An exposed patch of loops, with acidic and basic side chains scattered around a few nonpolar groups, poses a chemical problem: a binder must offer it something better than water does. Here the patch belongs to a DUF1805 domain-containing protein from Anaeramoeba flamelloides, and the binder is an 82-residue helical miniprotein. All structures and binding outcomes are computed from modelled interfaces, not measured.

Target sequence: MSIKKYVYEKIDLKLPLLIIKAKNGLLGCGYLNIETFNKTGESCAIVSGVSTHESMFEALVKFVSKAAQEKGVEKGMTGLEALELMNL

Starting binder: NVLSDLEADAVFSSGLGSAKMVRELRRLLAFYRREVREVRDSGGPDADAEIADLKANFRRVVRRKGRKYGNEEFAARVIALA

Predicted structure:
Amino acid sequence: MSIKKYVYEKIDLKLPLLIIKAKNGLLGCGYLNIETFNKTGESCAIVSGVSTHESMFEALVKFVSKAAQEKGVEKGMTGLEALELMNL
Amino acid sequence: NVLSDLEADAVFSSGLGSAKMVRELRRLLAFYRREVREVRDSGGPDADAEIADLKANFRRVVRRKGRKYGNEEFAARVIALA
């Protein structure tokens, strides 16, 4: 599965490290620390408990960087909703 | 707790929302309740403010879904559970 406007990254570790990149931000998995993106000024939303990029679209956002908040991304959105806001 | 679970079940079983909207909002309410519980369990000095922020965030997301589905009445019923 893929939605063509996003760029997908996966690294096979004990659990997969998963990233979906939008035009102006990214959706990441639980390996990522939101405070790192607050320091860089990047728009990031983090979902947890995911094992595939497809599952990230339906997962609920647990952490939101400050830059992503400014784009309207909120905790509790689906990953897809967050990606759409960060692709504007 | 059991009483808040029964109240939530009554709202979600009311027939006011589509199956898809009910599924999404049940999941969102459960998520919100877990986030609140985590803040309470950590017991930090800012817990009350953090819970207020979580509540406000939950209400905004539910309202957005109400607009998306064209069903602001059902969204309002779910907001009242928080």

The binder's second and third helices face the target's loop residues Leu60, Val61 and Glu74 to Met77, along with Lys62 on a strand and Glu58 and Glu81 on helices. Every mutation is in the binder, and each trial is compared with the incumbent, the best design so far.

What does Phe31→Met do in helix 2, where the ring rests against target Leu60, Lys62, Lys75 and Gly76? The variant is expected to be a much weaker binder. It has no reliable docked position, perhaps because a flexible chain cannot replace a broad, flat ring.

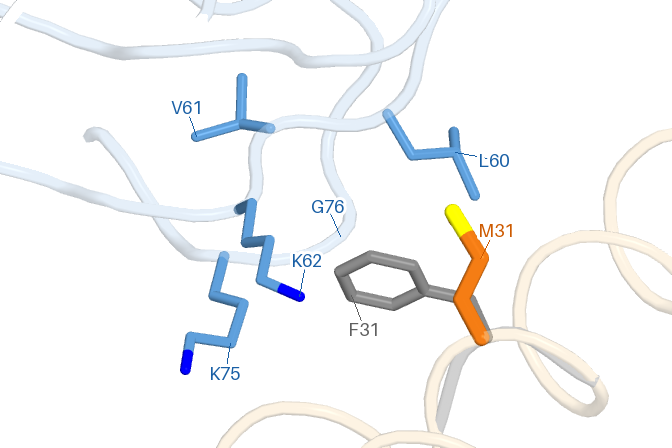
Phe31→Met overlaid on the earlier pose near target Leu60, Lys62, Lys75 and Gly76, with the old side chain gray, the new one orange and target residues blue. Throughout, dashed lines are the polar contacts of just the one model drawn; a bond that most other predictions lack is treated as absent in the text.

In helix 3, Leu54 and Asn57 touch target Lys75, Asn57 also hydrogen-bonds to its backbone, and Arg64 pairs with target Glu74. How do Leu54→Trp, Asn57→Glu and Arg64→Glu fare together? The calculation strongly disfavors them, and the placement becomes uncertain. Glu64 could repel target Glu74, though no mutation is tested alone.

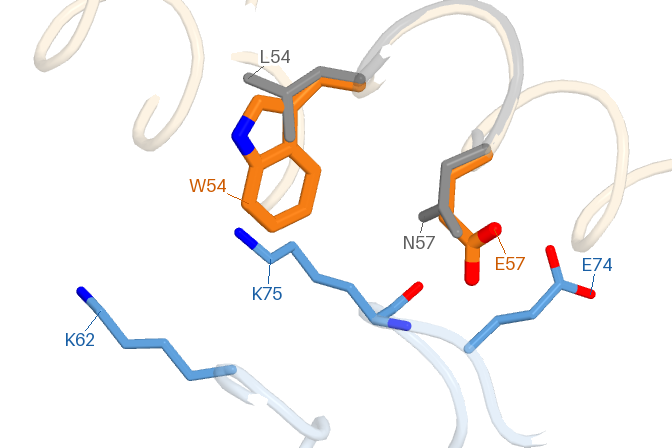
Asn57→Glu and Leu54→Trp overlaid on the earlier pose near target Lys62, Glu74 and Lys75.

Glu35, in helix 2, forms salt bridges with target Lys62 and Lys75. What follows from Glu35→Tyr? The modelled interaction gets far weaker. No dependable pose emerges, plausibly because a bulky, neutral ring cannot balance the lysines' charge.

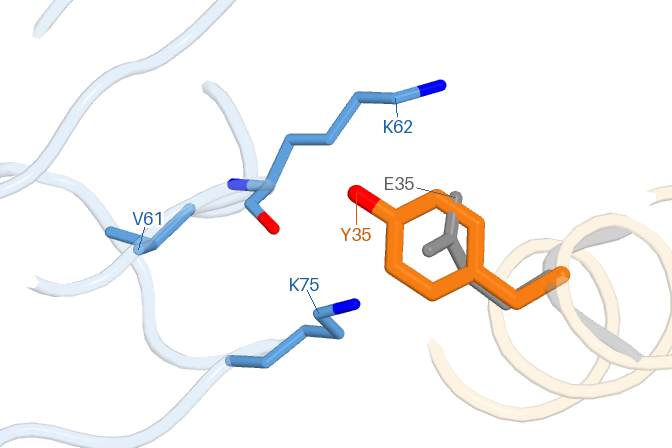
Glu35→Tyr overlaid on the earlier pose near target Val61, Lys62 and Lys75.

What about Val61→Asn, at a helix 3 position that leans against target Glu74? This is expected to enhance affinity, and it becomes the incumbent. Asn61 hydrogen-bonds to the backbone of target Lys75 and lies against target Gly76, while binder Asn57 gains a hydrogen bond to target Glu74. An amide probably suits exposed loop backbone better than a hydrocarbon does.

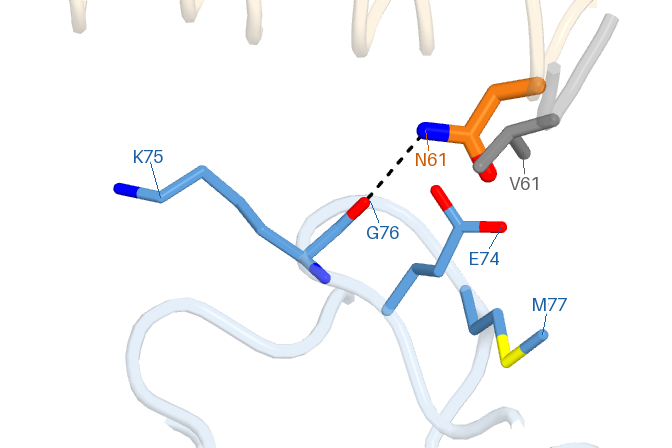
Val61→Asn beside target Glu74, Lys75, Gly76 and Met77.

Arg27, in helix 2, hydrogen-bonds to the backbone of target Glu58, Phe31 covers target Leu60, Lys75 and Gly76, and Arg60, in helix 3, pairs with target Glu74. What comes of Arg27→Lys, Phe31→Met and Arg60→Lys? The set is predicted to diminish binding sharply. Both lysines keep those polar contacts, but Met31 misses target Gly76, and binder Glu35 and Glu38 lose their bridges to target Lys62. Methionine is the likeliest cause, given its result alone.

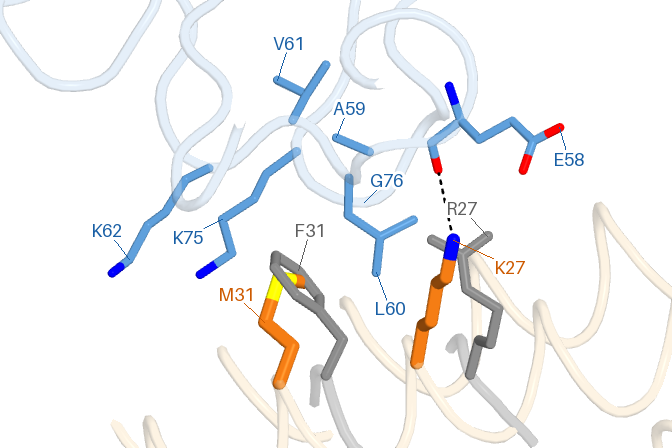
Phe31→Met and Arg27→Lys near target Glu58, Leu60, Lys62, Lys75 and Gly76.

How does Phe31→Trp affect that same contact with target Leu60, Lys75 and Gly76? It is heavily disfavored by the calculation. Tryptophan reaches the same residues, but binder Glu35 and Leu54 lose their links to target Lys75, suggesting that the larger ring disturbs its neighbors.

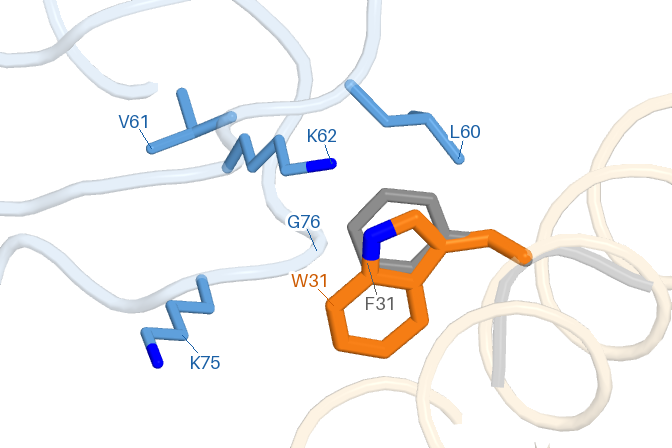
Phe31→Trp among target Leu60, Lys62, Lys75 and Gly76.

Leu28, in helix 2, sits against target Gly76. What does its isomer do, in Leu28→Ile? The modelled interaction gets weaker. Ile28 only grazes target Leu60 and Gly76, and binder Leu54 slips off target Lys75. Branching nearer the backbone probably puts the bulk in the wrong place.

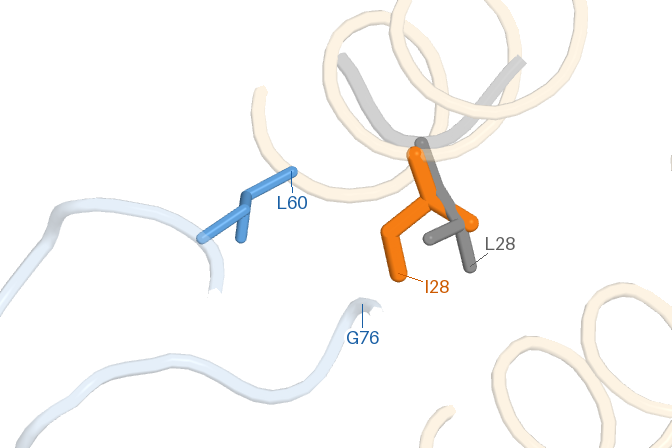
Leu28→Ile beside target Leu60 and Gly76.

What happens with Arg27→Lys and Asn57→Ser, when Arg27 bonds to the backbone of target Glu58 and Asn57 bonds to target Glu74 and the Lys75 backbone? The pair is predicted to boost binding and is carried forward. Lys27 keeps its hydrogen bond and adds contact with target Leu60, Ser57 retains only the bond to target Glu74, and binder Phe31 reaches target Lys62. Closer packing along helix 2 may be responsible, but the credit cannot be divided.

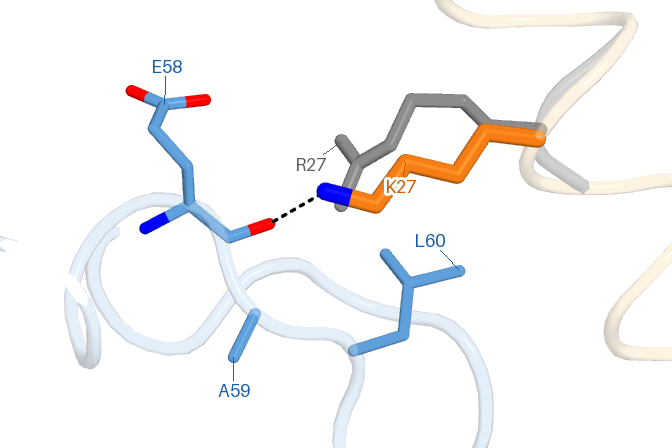
Arg27→Lys beside target Glu58, Ala59 and Leu60.

Lys27 now touches target Glu58 and Leu60, Phe31 spans target Leu60 to Lys62 plus Lys75 and Gly76, and Ser57 bonds to target Glu74. Where do Lys27→Arg, Phe31→Tyr and Ser57→Glu lead? A much weaker binder is expected, with no settled pose. The added hydroxyl may crowd the interface, or Glu57 may repel target Glu74.

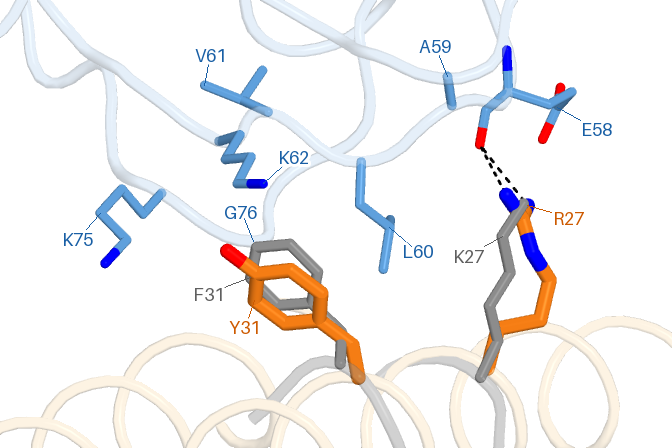
Phe31→Tyr and Lys27→Arg near target Glu58, Leu60, Lys62, Lys75 and Gly76.

Leu54 brushes target Lys75, Asn61 bonds to that residue's backbone, and Lys65, also in helix 3, pairs with target Glu81. What is the effect of Leu54→Phe, Asn61→Lys and Lys65→Arg? They are expected to reduce affinity greatly, and the docking is unresolved. Losing the compact amide at binder position 61 is one possible cause.

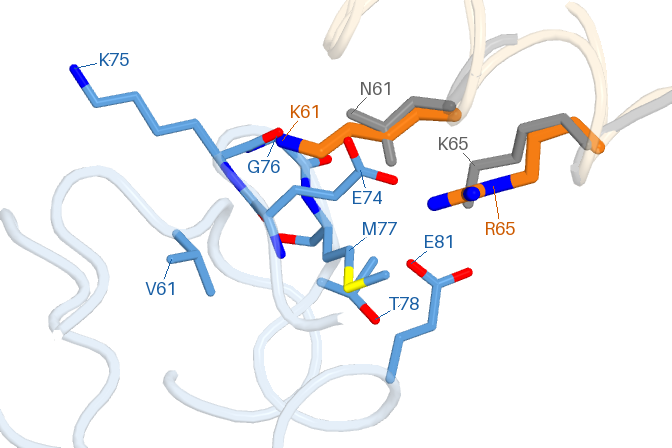
Asn61→Lys and Lys65→Arg overlaid on the earlier pose near target Glu74, Lys75, Gly76 and Glu81.

How does Leu28→Val change the contact with target Gly76? The modelled interaction gets much weaker. Val28 scarcely reaches target Leu60 or Gly76, and binder Asn61 trades its backbone bond from target Lys75 to Gly76, against which it no longer packs. Glycine has no side chain to offer, so leucine's reach probably matters.

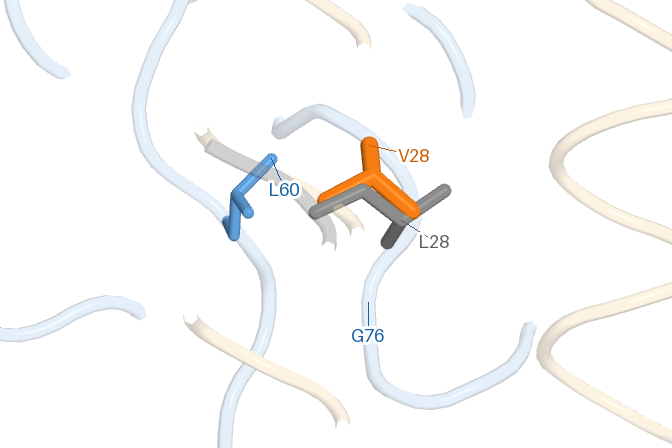
Leu28→Val beside target Leu60 and Gly76.

Arg34, in helix 2, has no lasting contact with the target. Does Arg34→Ser matter? Predicted binding is essentially unchanged, so the incumbent stays. Serine makes no steady contact either.

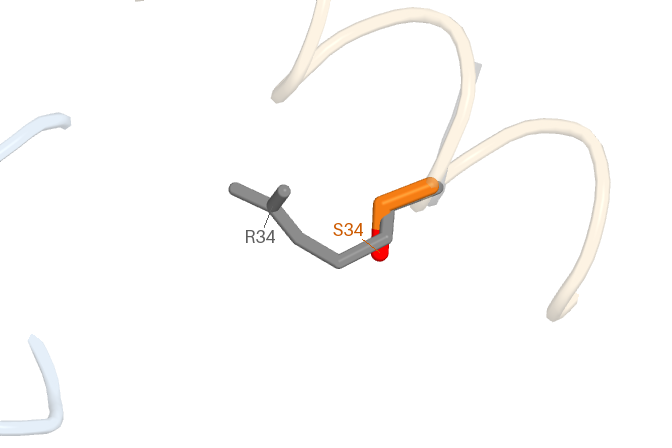
Arg34→Ser, with no target residue close enough to draw.

Leu28 meets target Gly76, Glu35 bridges target Lys62 and Lys75, and Glu38, further along helix 2, also pairs with target Lys62. What do Leu28→Ile, Glu35→Gln and Glu38→Ala do? The calculation strongly disfavors the combination. Ile28 and Gln35 make only glancing contacts, and Ala38 makes no steady one. Lost charge pairing probably compounds the cost already seen for isoleucine.

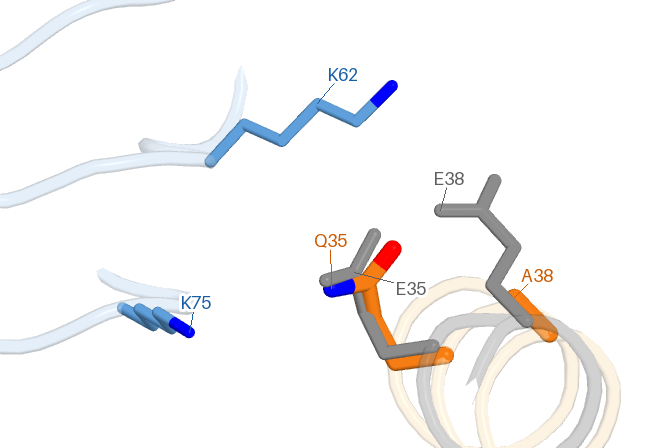
Glu35→Gln and Glu38→Ala near target Lys62 and Lys75.

How does Phe31→Trp fare in the present incumbent, whose ring also touches target Val61 and Lys62? It is expected to reduce affinity. Tryptophan gives up those contacts, while binder Glu35 loses its bridge to target Lys75 and Ser57 its bond to target Glu74. Again the larger ring seems to fit less well.

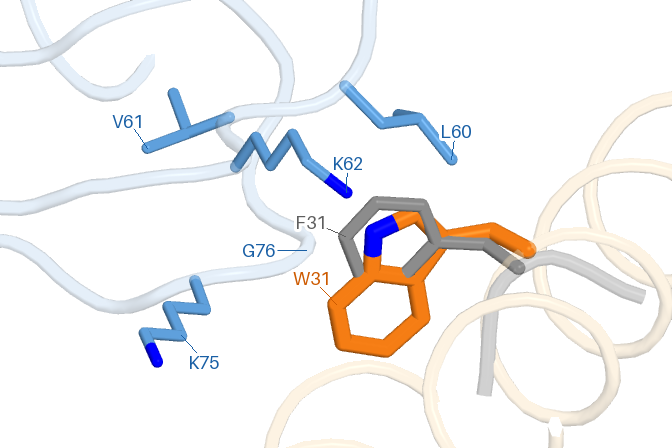
Phe31→Trp among target Leu60, Val61, Lys62, Lys75 and Gly76.

What results from Lys27→Tyr, Leu28→Tyr and Arg60→His, replacing residues that touch target Glu58 and Leu60, Gly76, and Glu74, respectively? Binding is predicted to diminish greatly, and no trustworthy pose remains. Adjacent tyrosines may be too bulky, and histidine, shorter and mostly neutral, is a poor salt-bridge partner.

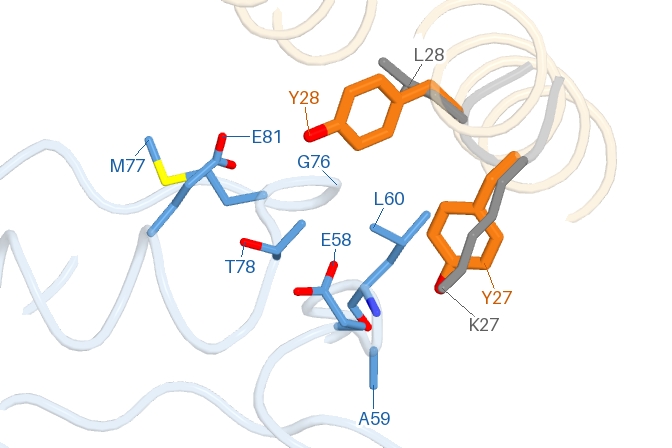
Lys27→Tyr and Leu28→Tyr overlaid on the earlier pose near target Glu58, Leu60, Gly76 and Glu81.

Lys27 contacts target Glu58 and Leu60, Glu35 pairs with target Lys62 and Lys75, and Ser57 bonds to target Glu74. How do Lys27→Arg, Glu35→Gln and Ser57→Thr compare? This variant is expected to be a far weaker binder. Its position on the target is uncertain. Losing Glu35's charge would fit the earlier trials, though the other mutations may contribute.

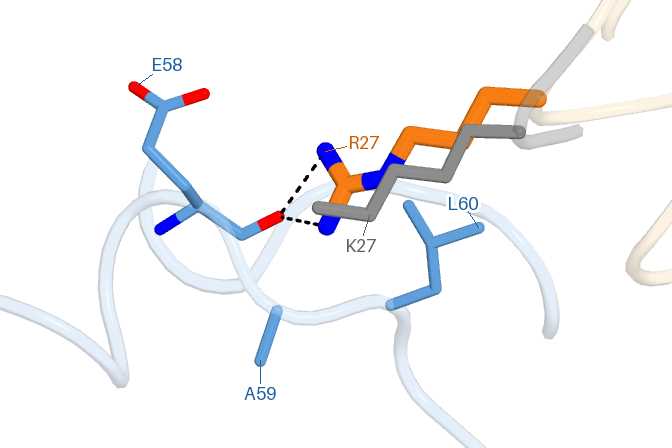
Lys27→Arg beside target Glu58, Ala59 and Leu60.

What does the charge reversal Arg63→Glu do at a helix 3 position without a steady target partner? The modelled interaction stays about the same, and the mutation is not kept. Glu63 finds no partner either, so its charge probably matters little.

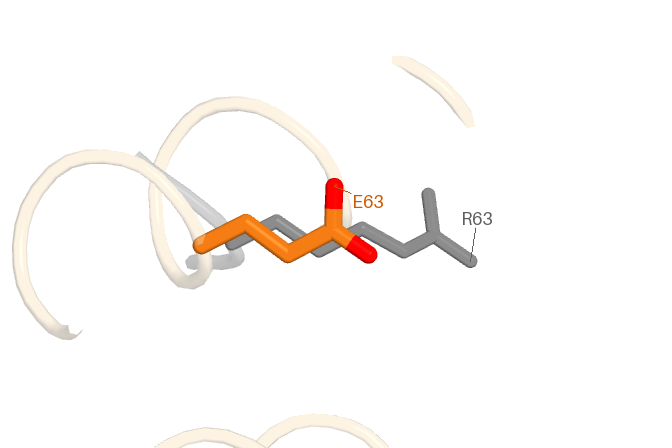
Arg63→Glu, with no target residue near enough to show.

Glu7, in helix 1, makes no stable target contact, while Lys27 meets target Glu58 and Leu60. What follows from Glu7→Arg with Lys27→Arg? The pair is strongly disfavored by the calculation. Arg27 keeps the same contacts and Arg7 adds none, so the contacts do not explain the result.

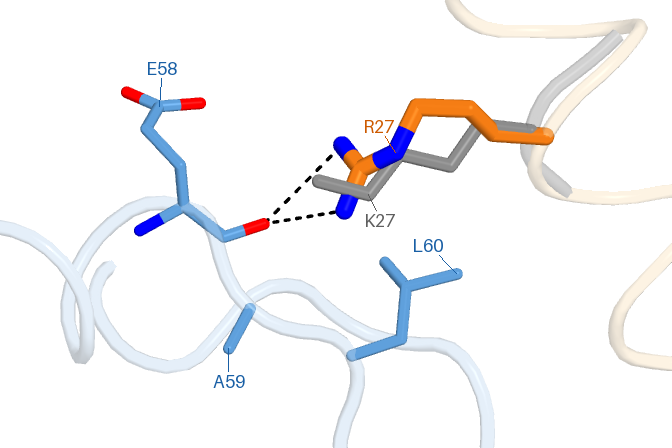
Lys27→Arg near target Glu58, Ala59 and Leu60.

Gly17, in a loop, and Val22, in helix 2, have no steady target contacts, whereas Lys65 pairs with target Glu81. What do Gly17→Ala, Val22→Arg and Lys65→Ala bring? They are expected to enhance affinity, giving a new incumbent. None of the new side chains holds the target, but binder Lys27 gains a salt bridge to target Glu58, and binder Tyr32 lies along target Lys75 and bonds to its backbone. Meanwhile binder Phe31 leaves target Gly76, and Ser57 loses its bond to target Glu74. A small shift in seating may explain the gain, which cannot be assigned to one mutation.

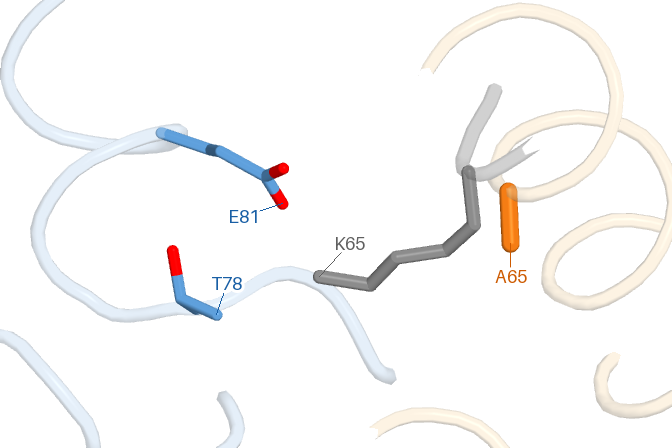
Lys65→Ala near target Thr78 and Glu81.

That incumbent is the best design overall, carrying Gly17→Ala, Val22→Arg, Arg27→Lys, Asn57→Ser, Val61→Asn and Lys65→Ala. It is expected to be a much stronger binder than the start, and its interface is modelled with confidence.

Final binder: NVLSDLEADAVFSSGLASAKMRRELRKLLAFYRREVREVRDSGGPDADAEIADLKASFRRNVRRAGRKYGNEEFAARVIALA

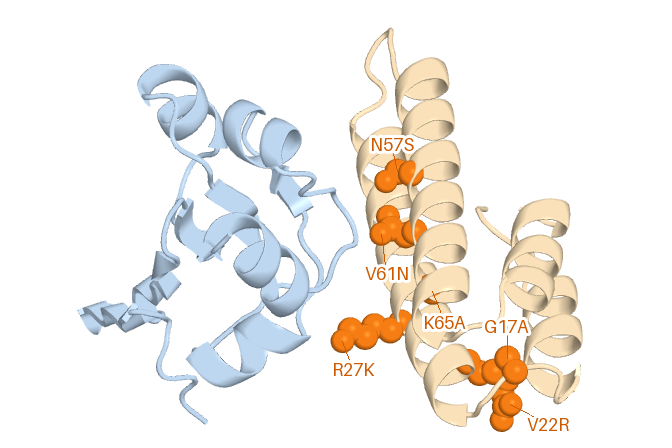
The final complex, with the target pale blue, the binder pale orange and side chains that differ from the start as orange spheres.

For this target, the predictions favor a closely fitted nonpolar center on the binder: Phe31 against target Leu60 and the stems of Lys62 and Lys75, and Leu28 against target Gly76. They also favor polar groups that meet exposed backbone, with binder Asn61 and Tyr32 at target Lys75, and binder Lys27 at target Glu58. Around these, the favored design matches charges: binder Glu35 and Glu38 face the target's lysines, Arg60 and Arg64 face target Glu74, and Lys68 faces target Glu81. Of those charged positions, only Glu35 is tested alone.

The predictions argue against methionine or tryptophan at binder position 31, isoleucine or valine at 28, and loss of the acid at 35. Binder positions 34 and 63 tolerate the changes tried, and the salt bridge from 65 appears dispensable. Binder Glu24 still lies near the like-charged target Glu81, a possible repulsion that remains untested.